# Minibinder interface changes against a LURP-one-related protein

The target is a LURP-one-related family protein from Bacillota.

Target sequence: MKLYIKQKVFSIGEKFNVVDEYGETHFSVEGSFFRIPKQFLIYDRNNVQVATIDRQMFRLLPRYDIHCDNGPTITIKREFTFFKMKFVIEGVDWFFQGDFLDHNYDVLTGNQPIMQLRKHWFTWGDSYELKIDKAENALLSLCIAIVVDSEIERDRTSSSSSSSN

Starting binder sequence: SLEKYNGEPYSLFPDDELLSIEVARDENGKYHALLRNAQGDEVPVSGDTFRDLLYQILAVLRFAGDEEAEPYIREIERMIERLAAQ

All structures and binding outcomes here are computed predictions, with no experimental measurements behind them.

## The binder face opposite target residues 55–63

Mutant 1 combines D41→W, L61→I and A64→M, which together likely disfavor complex formation relative to the starting design. In that design, binder D41 on strand 3 forms salt bridges with target R59 and R63. On helix 1, binder A64 rests against target L60, L61 and P62, while the binder's own L61 only grazes target L60.

The mutant cannot be placed reliably on the target, so its contacts are unknown. Lost charge pairing and crowding at position 64 are both plausible causes. The starting design remains the current lead.

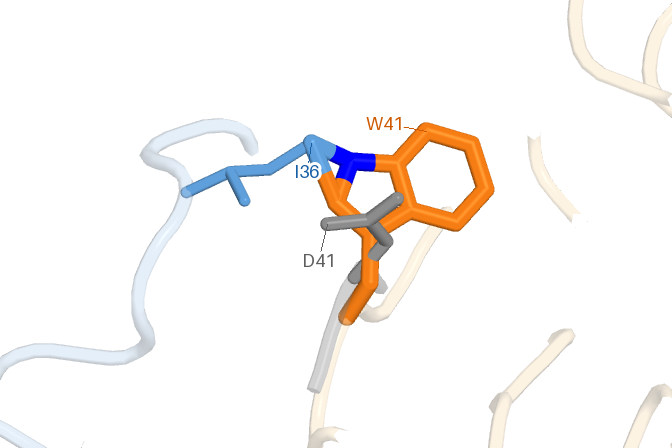
Binder D41→W near target I36, with the old binder overlaid on the new pose, the old side chain in gray, the new one in orange and the target in blue. These views use one predicted model apiece and draw its polar contacts as dashes; some don't hold up in repeat predictions, and the text doesn't count them.

Mutant 2 carries R36→V, A64→V and A69→W, and under these changes the predicted affinity moves upward. Binder A69, on helix 2, has no stable contact, whereas W69 lies against target F58, R59 and L60 and hydrogen-bonds to the R59 backbone. Binder V64 keeps the alanine's contacts and adds a backbone hydrogen bond to target R154. Position 36 stays marginal.

Elsewhere, binder D66 gains a salt bridge with target R55, while some packing on target L61, F80 and F82 is lost. The broad tryptophan ring covering the target loop is the most evident explanation, although no change is isolated. All three are carried forward.

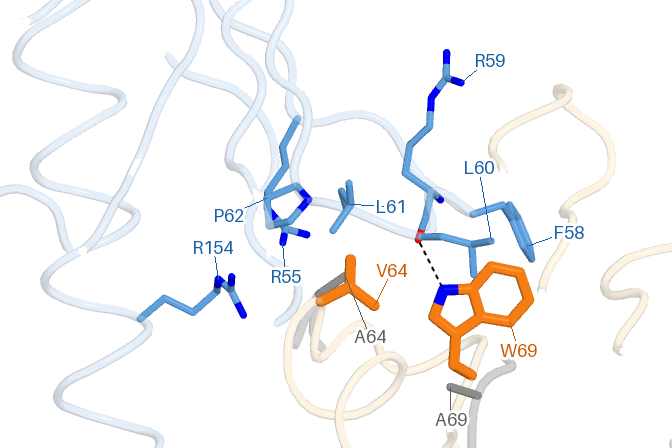
Binder A64→V and A69→W with target R55, F58, R59, L60, L61, P62 and R154.

## Helix 1 and target residues 78–82

Mutant 3 introduces Q56→S, F63→Y and E68→K, and if tested it is expected to come out far behind the current lead. In the lead, binder F63 sits among target L61, P62, R78, E79 and F80, linking two stretches of the target chain. Binder E68 contacts target F58, and binder Q56 hardly reaches target F82.

No dependable pose emerges for the mutant. The tyrosine hydroxyl may be hard to accommodate, or the lysine may be repelled by this arginine-rich surface.

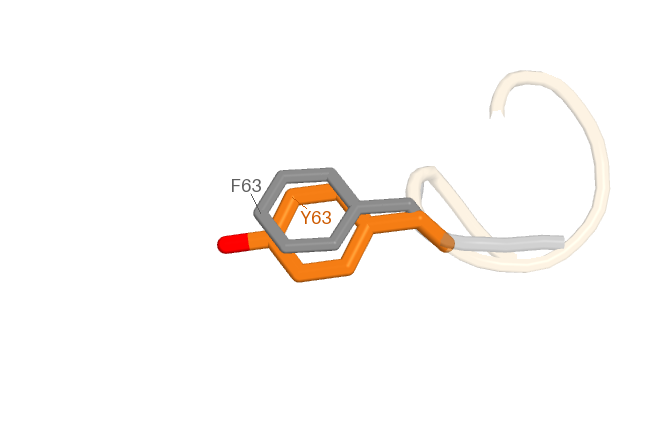
Binder F63→Y, with the old binder overlaid on the new pose and no target residue near enough to draw.

Mutant 4 makes Q56→W, F63→L and V64→W, and what these changes do is sharply reduce predicted binding. The modelled placement is uncertain, so any explanation rests on the lead's contacts. Leucine offers less surface than the ring of binder F63, and tryptophan may not fit where binder V64 meets target L60, L61 and P62. The changes are discarded.

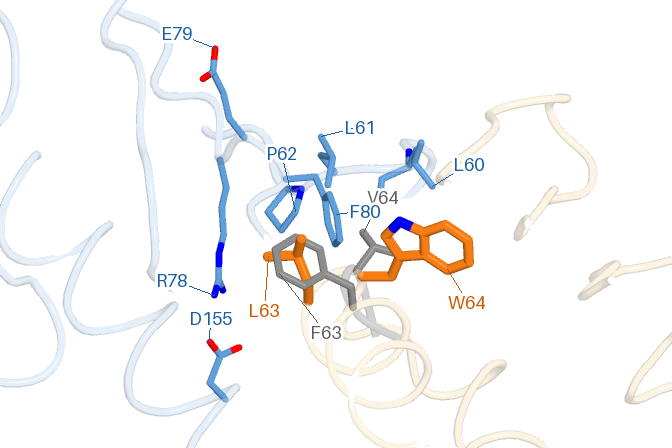
Binder F63→L and V64→W with target L60, L61, P62, R78, E79, F80 and D155.

## The binder strands and target R59 and L60

Mutant 5 contains E17→P, N37→S and W69→A. Judged against the current lead, it confers greatly diminished predicted binding. Binder E17 has no lasting target contact, but N37, on strand 2, hydrogen-bonds to the backbone of target F58 and touches target L60.

Serine may be too short for that role, and alanine removes the ring at binder position 69. With no trustworthy pose, these effects cannot be separated.

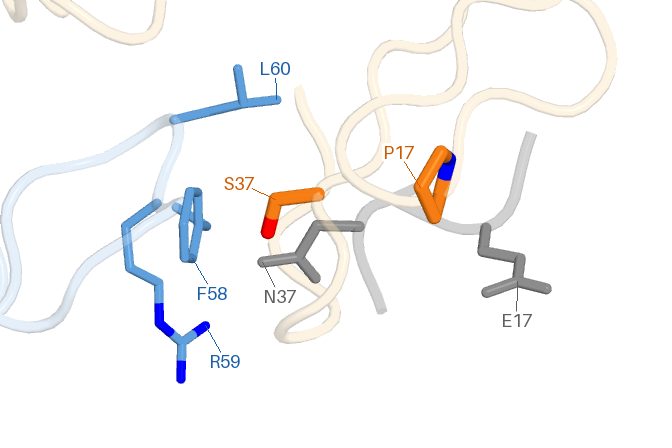
Binder N37→S and E17→P with target F58, R59 and L60.

With L19→Y, D41→E and D66→E in place, mutant 6 is predicted to engage the target far worse than the current lead does. In the lead, binder L19 and D41 both touch target L60, and binder D41 and D66 pair with target R59 and R55, respectively.

The mutant has no well-defined binding position. Both acidic changes preserve charge, which suggests that their added length, or the bulkier tyrosine on strand 1, fits poorly.

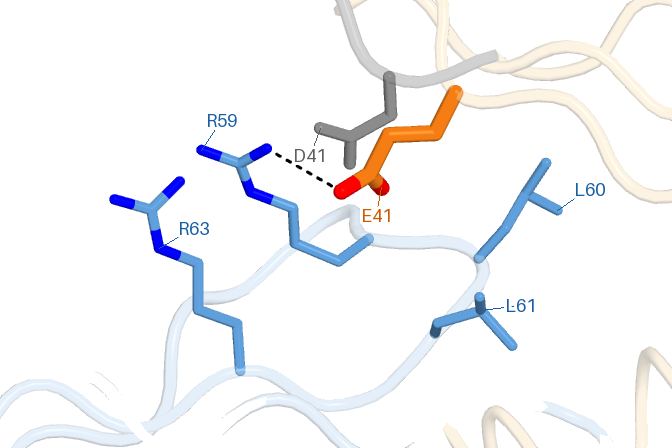
Binder D41→E with target R59, L60, L61 and R63.

Mutant 7 has the single change N37→D, which likely favors complex formation by a large margin. The asparagine's hydrogen bond to the target F58 backbone gives way to one with the L60 backbone, and the aspartate adds a salt bridge and packing with target R59.

Nearby, binder L35 and V43 pick up target L60 and L61, respectively, and binder D66 pairs with target R154. Binder D41 releases target L60, and binder F63 loses its backbone bond to target R154. The gain belongs to this one change, probably because it places a negative charge beside an arginine without adding bulk. This mutant becomes the current lead.

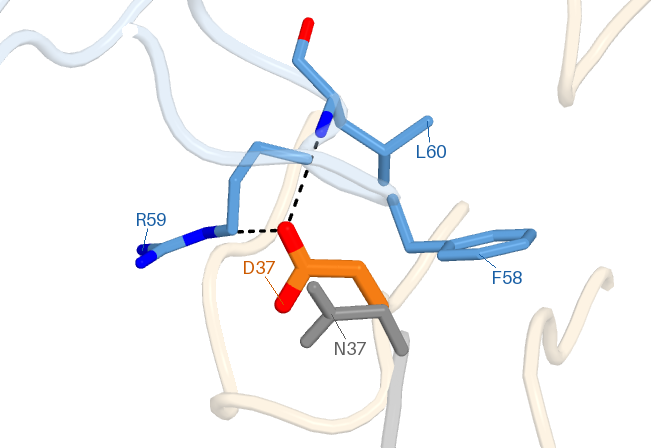
Binder N37→D with target F58, R59 and L60.

## The binder helices and loops

Mutant 8 brings together V60→H, E68→F and W69→M, under which the computed affinity moves downward. Binder H60 trades the valine's packing on target F80 for a hydrogen bond to the target L60 backbone. Binder F68 still lies against target M57 and F58, but lacks the glutamate's salt bridge to target K38 and its bond to the F58 backbone.

Binder M69 merely brushes target L60, giving up the tryptophan's hold on F58 and R59. Reduced coverage of this loop plausibly contributes, and the lead is unchanged.

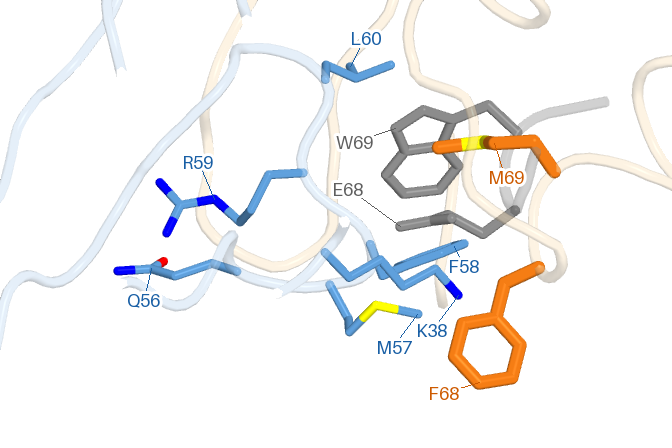
Binder E68→F and W69→M with target K38, Q56, M57, F58, R59 and L60.

Mutant 9 introduces E17→P, Q39→G and Q56→M, and if tested it should come out ahead of the current lead. On helix 1, binder M56 packs against target F82, which the glutamine scarcely reaches. Binder G39 gives up most contact with target R59, and P17, like the glutamate before it, makes no stable contact. Binder F63 regains its backbone bond to target R154, while salt bridges to target K38 and R154 disappear.

A flexible, nonpolar methionine suits an aromatic partner and may explain the gain, though the two loop changes could also act through backbone shape. All three are carried forward.

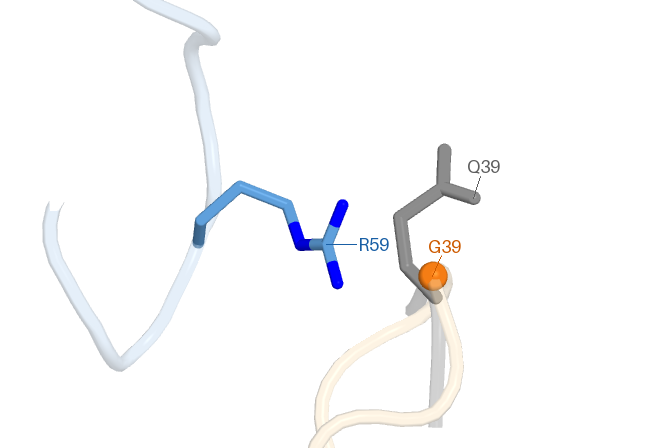
Binder Q39→G with target R59.

Mutant 10 makes N6→G, E27→K and E77→N, and their net effect is to leave predicted binding about as it was. Binder positions 6 and 27 lie in loops and 77 in helix 2. None holds a target contact before or after, which is consistent with the result. The lead is retained.

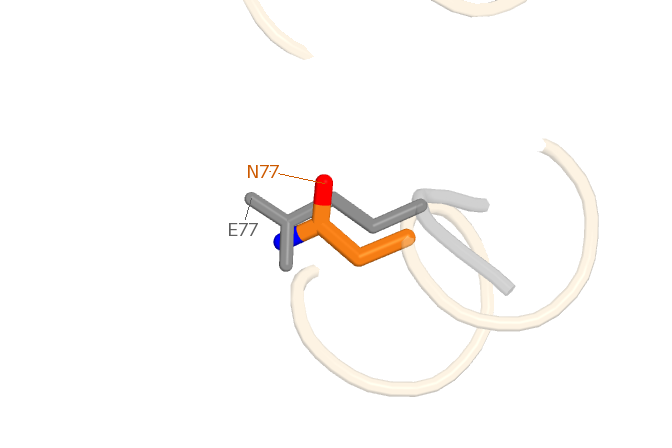
Binder E77→N, with no target residue close enough to draw.

Mutant 11 carries E77→N alone and, judged against the current lead, confers essentially no change in modelled binding. Neither side chain engages the target persistently, so this charge appears unimportant to the interface. The change is not kept.

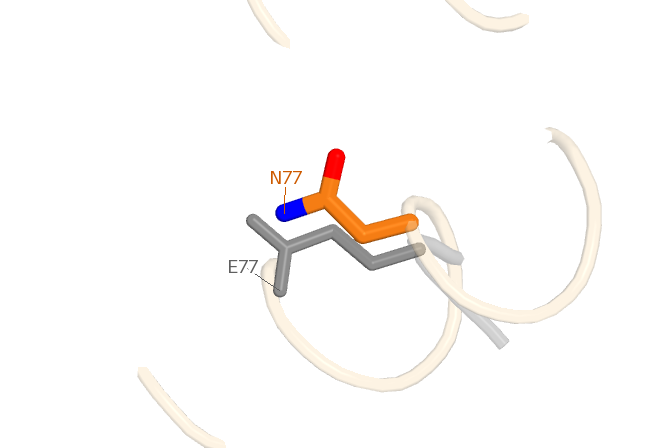
Binder E77→N, with no target residue within drawing range.

## Helix 1, its neighbors and the N-terminal loop

With A59→L, F63→I and V64→P in place, mutant 12 is expected to engage the target worse than the current lead does. Binder L59 gains packing on target F82, but I63 retains only F80 among the phenylalanine's target partners. Binder P64 keeps target L60 while losing L61 and P62, and its backbone bond shifts from target R154 to R55.

Proline may also distort the helix. Salt bridges to target K38 and R154 return, but apparently do not make up for the lost packing.

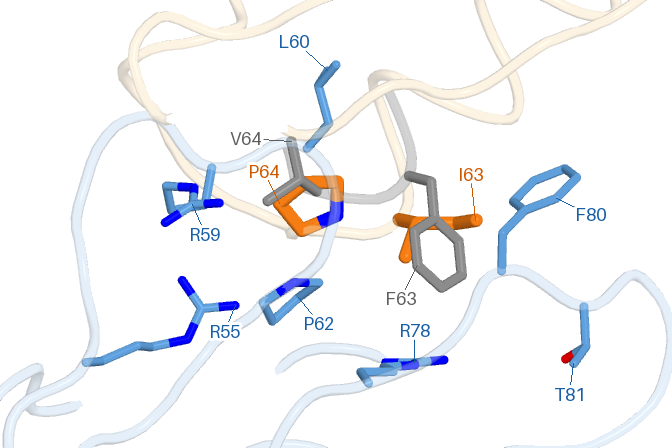
Binder V64→P and F63→I with target R55, R59, L60, P62, R78, F80 and T81.

Mutant 13 combines V60→L, F63→M and W69→L, which likely disfavor complex formation strongly. Binder L60 preserves the valine's contact with target F80. Binder M63 also reaches F80 but loses target P62, R78 and E79, and binder L69 has no stable contact at all.

Binder V64 additionally loses target L61 and P62. Nonpolar character alone therefore seems insufficient when both aromatic rings are removed.

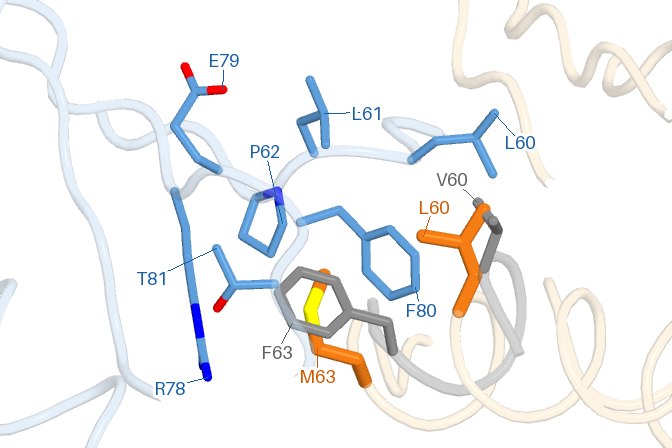
Binder F63→M and V60→L with target L60, L61, P62, R78, E79, F80 and T81.

Mutant 14 has only N6→G, under which the predicted affinity does not move appreciably. This binder loop position has no sustained target contact with either residue, in agreement with mutant 10. The lead keeps N6.

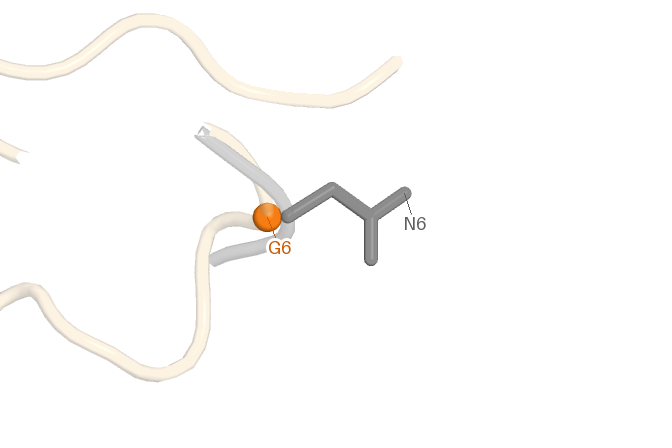
Binder N6→G, with no target residue near enough to show.

Mutant 15 introduces F63→D, G65→W and D66→Q, and if tested it should fall far behind the current lead. Binder D63 contacts only target F80. Binder W65 reaches target S158 and bonds through its backbone to R154, which the glycine only skims. Binder Q66 replaces the salt bridge to target R55 with hydrogen bonds to R55 and the R59 backbone.

Binder D41 gains a salt bridge with target K77, but binder V64 loses target L60 and L61. The new contacts probably cannot offset exchanging a central aromatic ring for a small charged group.

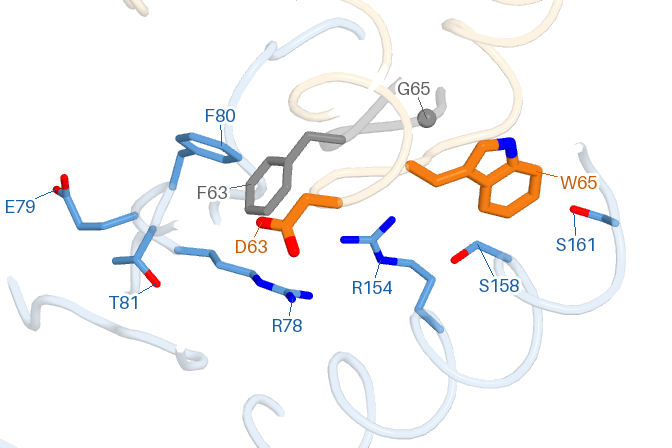
Binder F63→D and G65→W with target R78, E79, F80, T81, R154, S158 and S161.

Mutant 16 makes L35→Y, F63→Q and D66→E, and what they do is greatly reduce computed binding. In the lead, binder L35 touches target L60, binder F63 spans target P62 and R78 to F80, and binder D66 pairs with target R55. The mutant's pose is too uncertain to assign new contacts. Loss of the phenylalanine is a plausible cause, but either accompanying change could contribute.

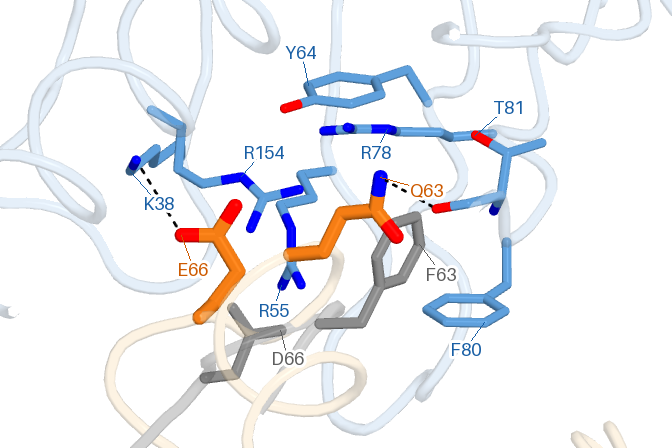
Binder F63→Q and D66→E with target K38, R55, Y64, R78, F80, T81 and R154.

## The complete interface

The best design overall is mutant 9, which is predicted to bind far better than the starting design and has a confidently modelled interface. It carries E17→P, R36→V, N37→D, Q39→G, Q56→M, A64→V and A69→W.

Final binder sequence: SLEKYNGEPYSLFPDDPLLSIEVARDENGKYHALLVDAGGDEVPVSGDTFRDLLYMILAVLRFVGDEEWEPYIREIERMIERLAAQ

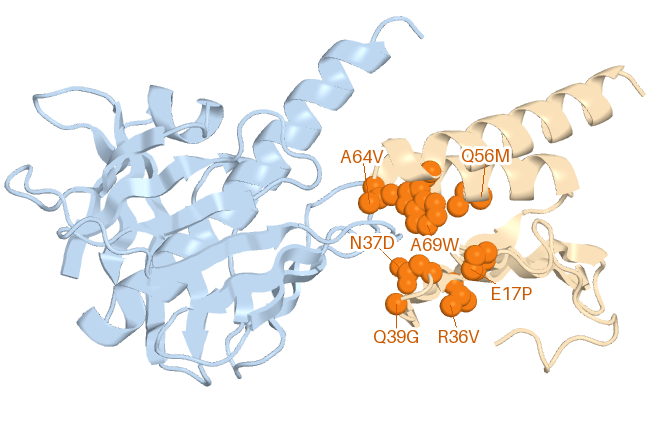
The whole final complex, with the target in pale blue, the binder in pale orange and side chains that differ from the start as orange spheres.

The predictions favor a binder that covers the target's F58–P62 loop and its F80 and F82 rings with nonpolar groups, while meeting nearby arginines with short acidic side chains. The clearest evidence supports aspartate at binder position 37, facing target R59. Binder D41 pairs with target R59 and R63, and binder D66 with target R55.

The other interface preferences are inferred from combined changes. They point to phenylalanine at binder position 63, between target P62 and F80, and tryptophan at 69, over target F58 and R59. Compact valines suit binder positions 60 and 64, and methionine at 56 reaches target F82. Binder L19, L35 and V43 complete the packing around target L60 and L61, and binder E68 holds the target F58 backbone.

The predictions disfavor combinations that replace binder F63 or W69, put methionine, tryptophan or proline at 64, or lengthen or neutralize the aspartates at 41 and 66. The changes tried at binder positions 6, 27 and 77, away from the target, offer no predicted benefit.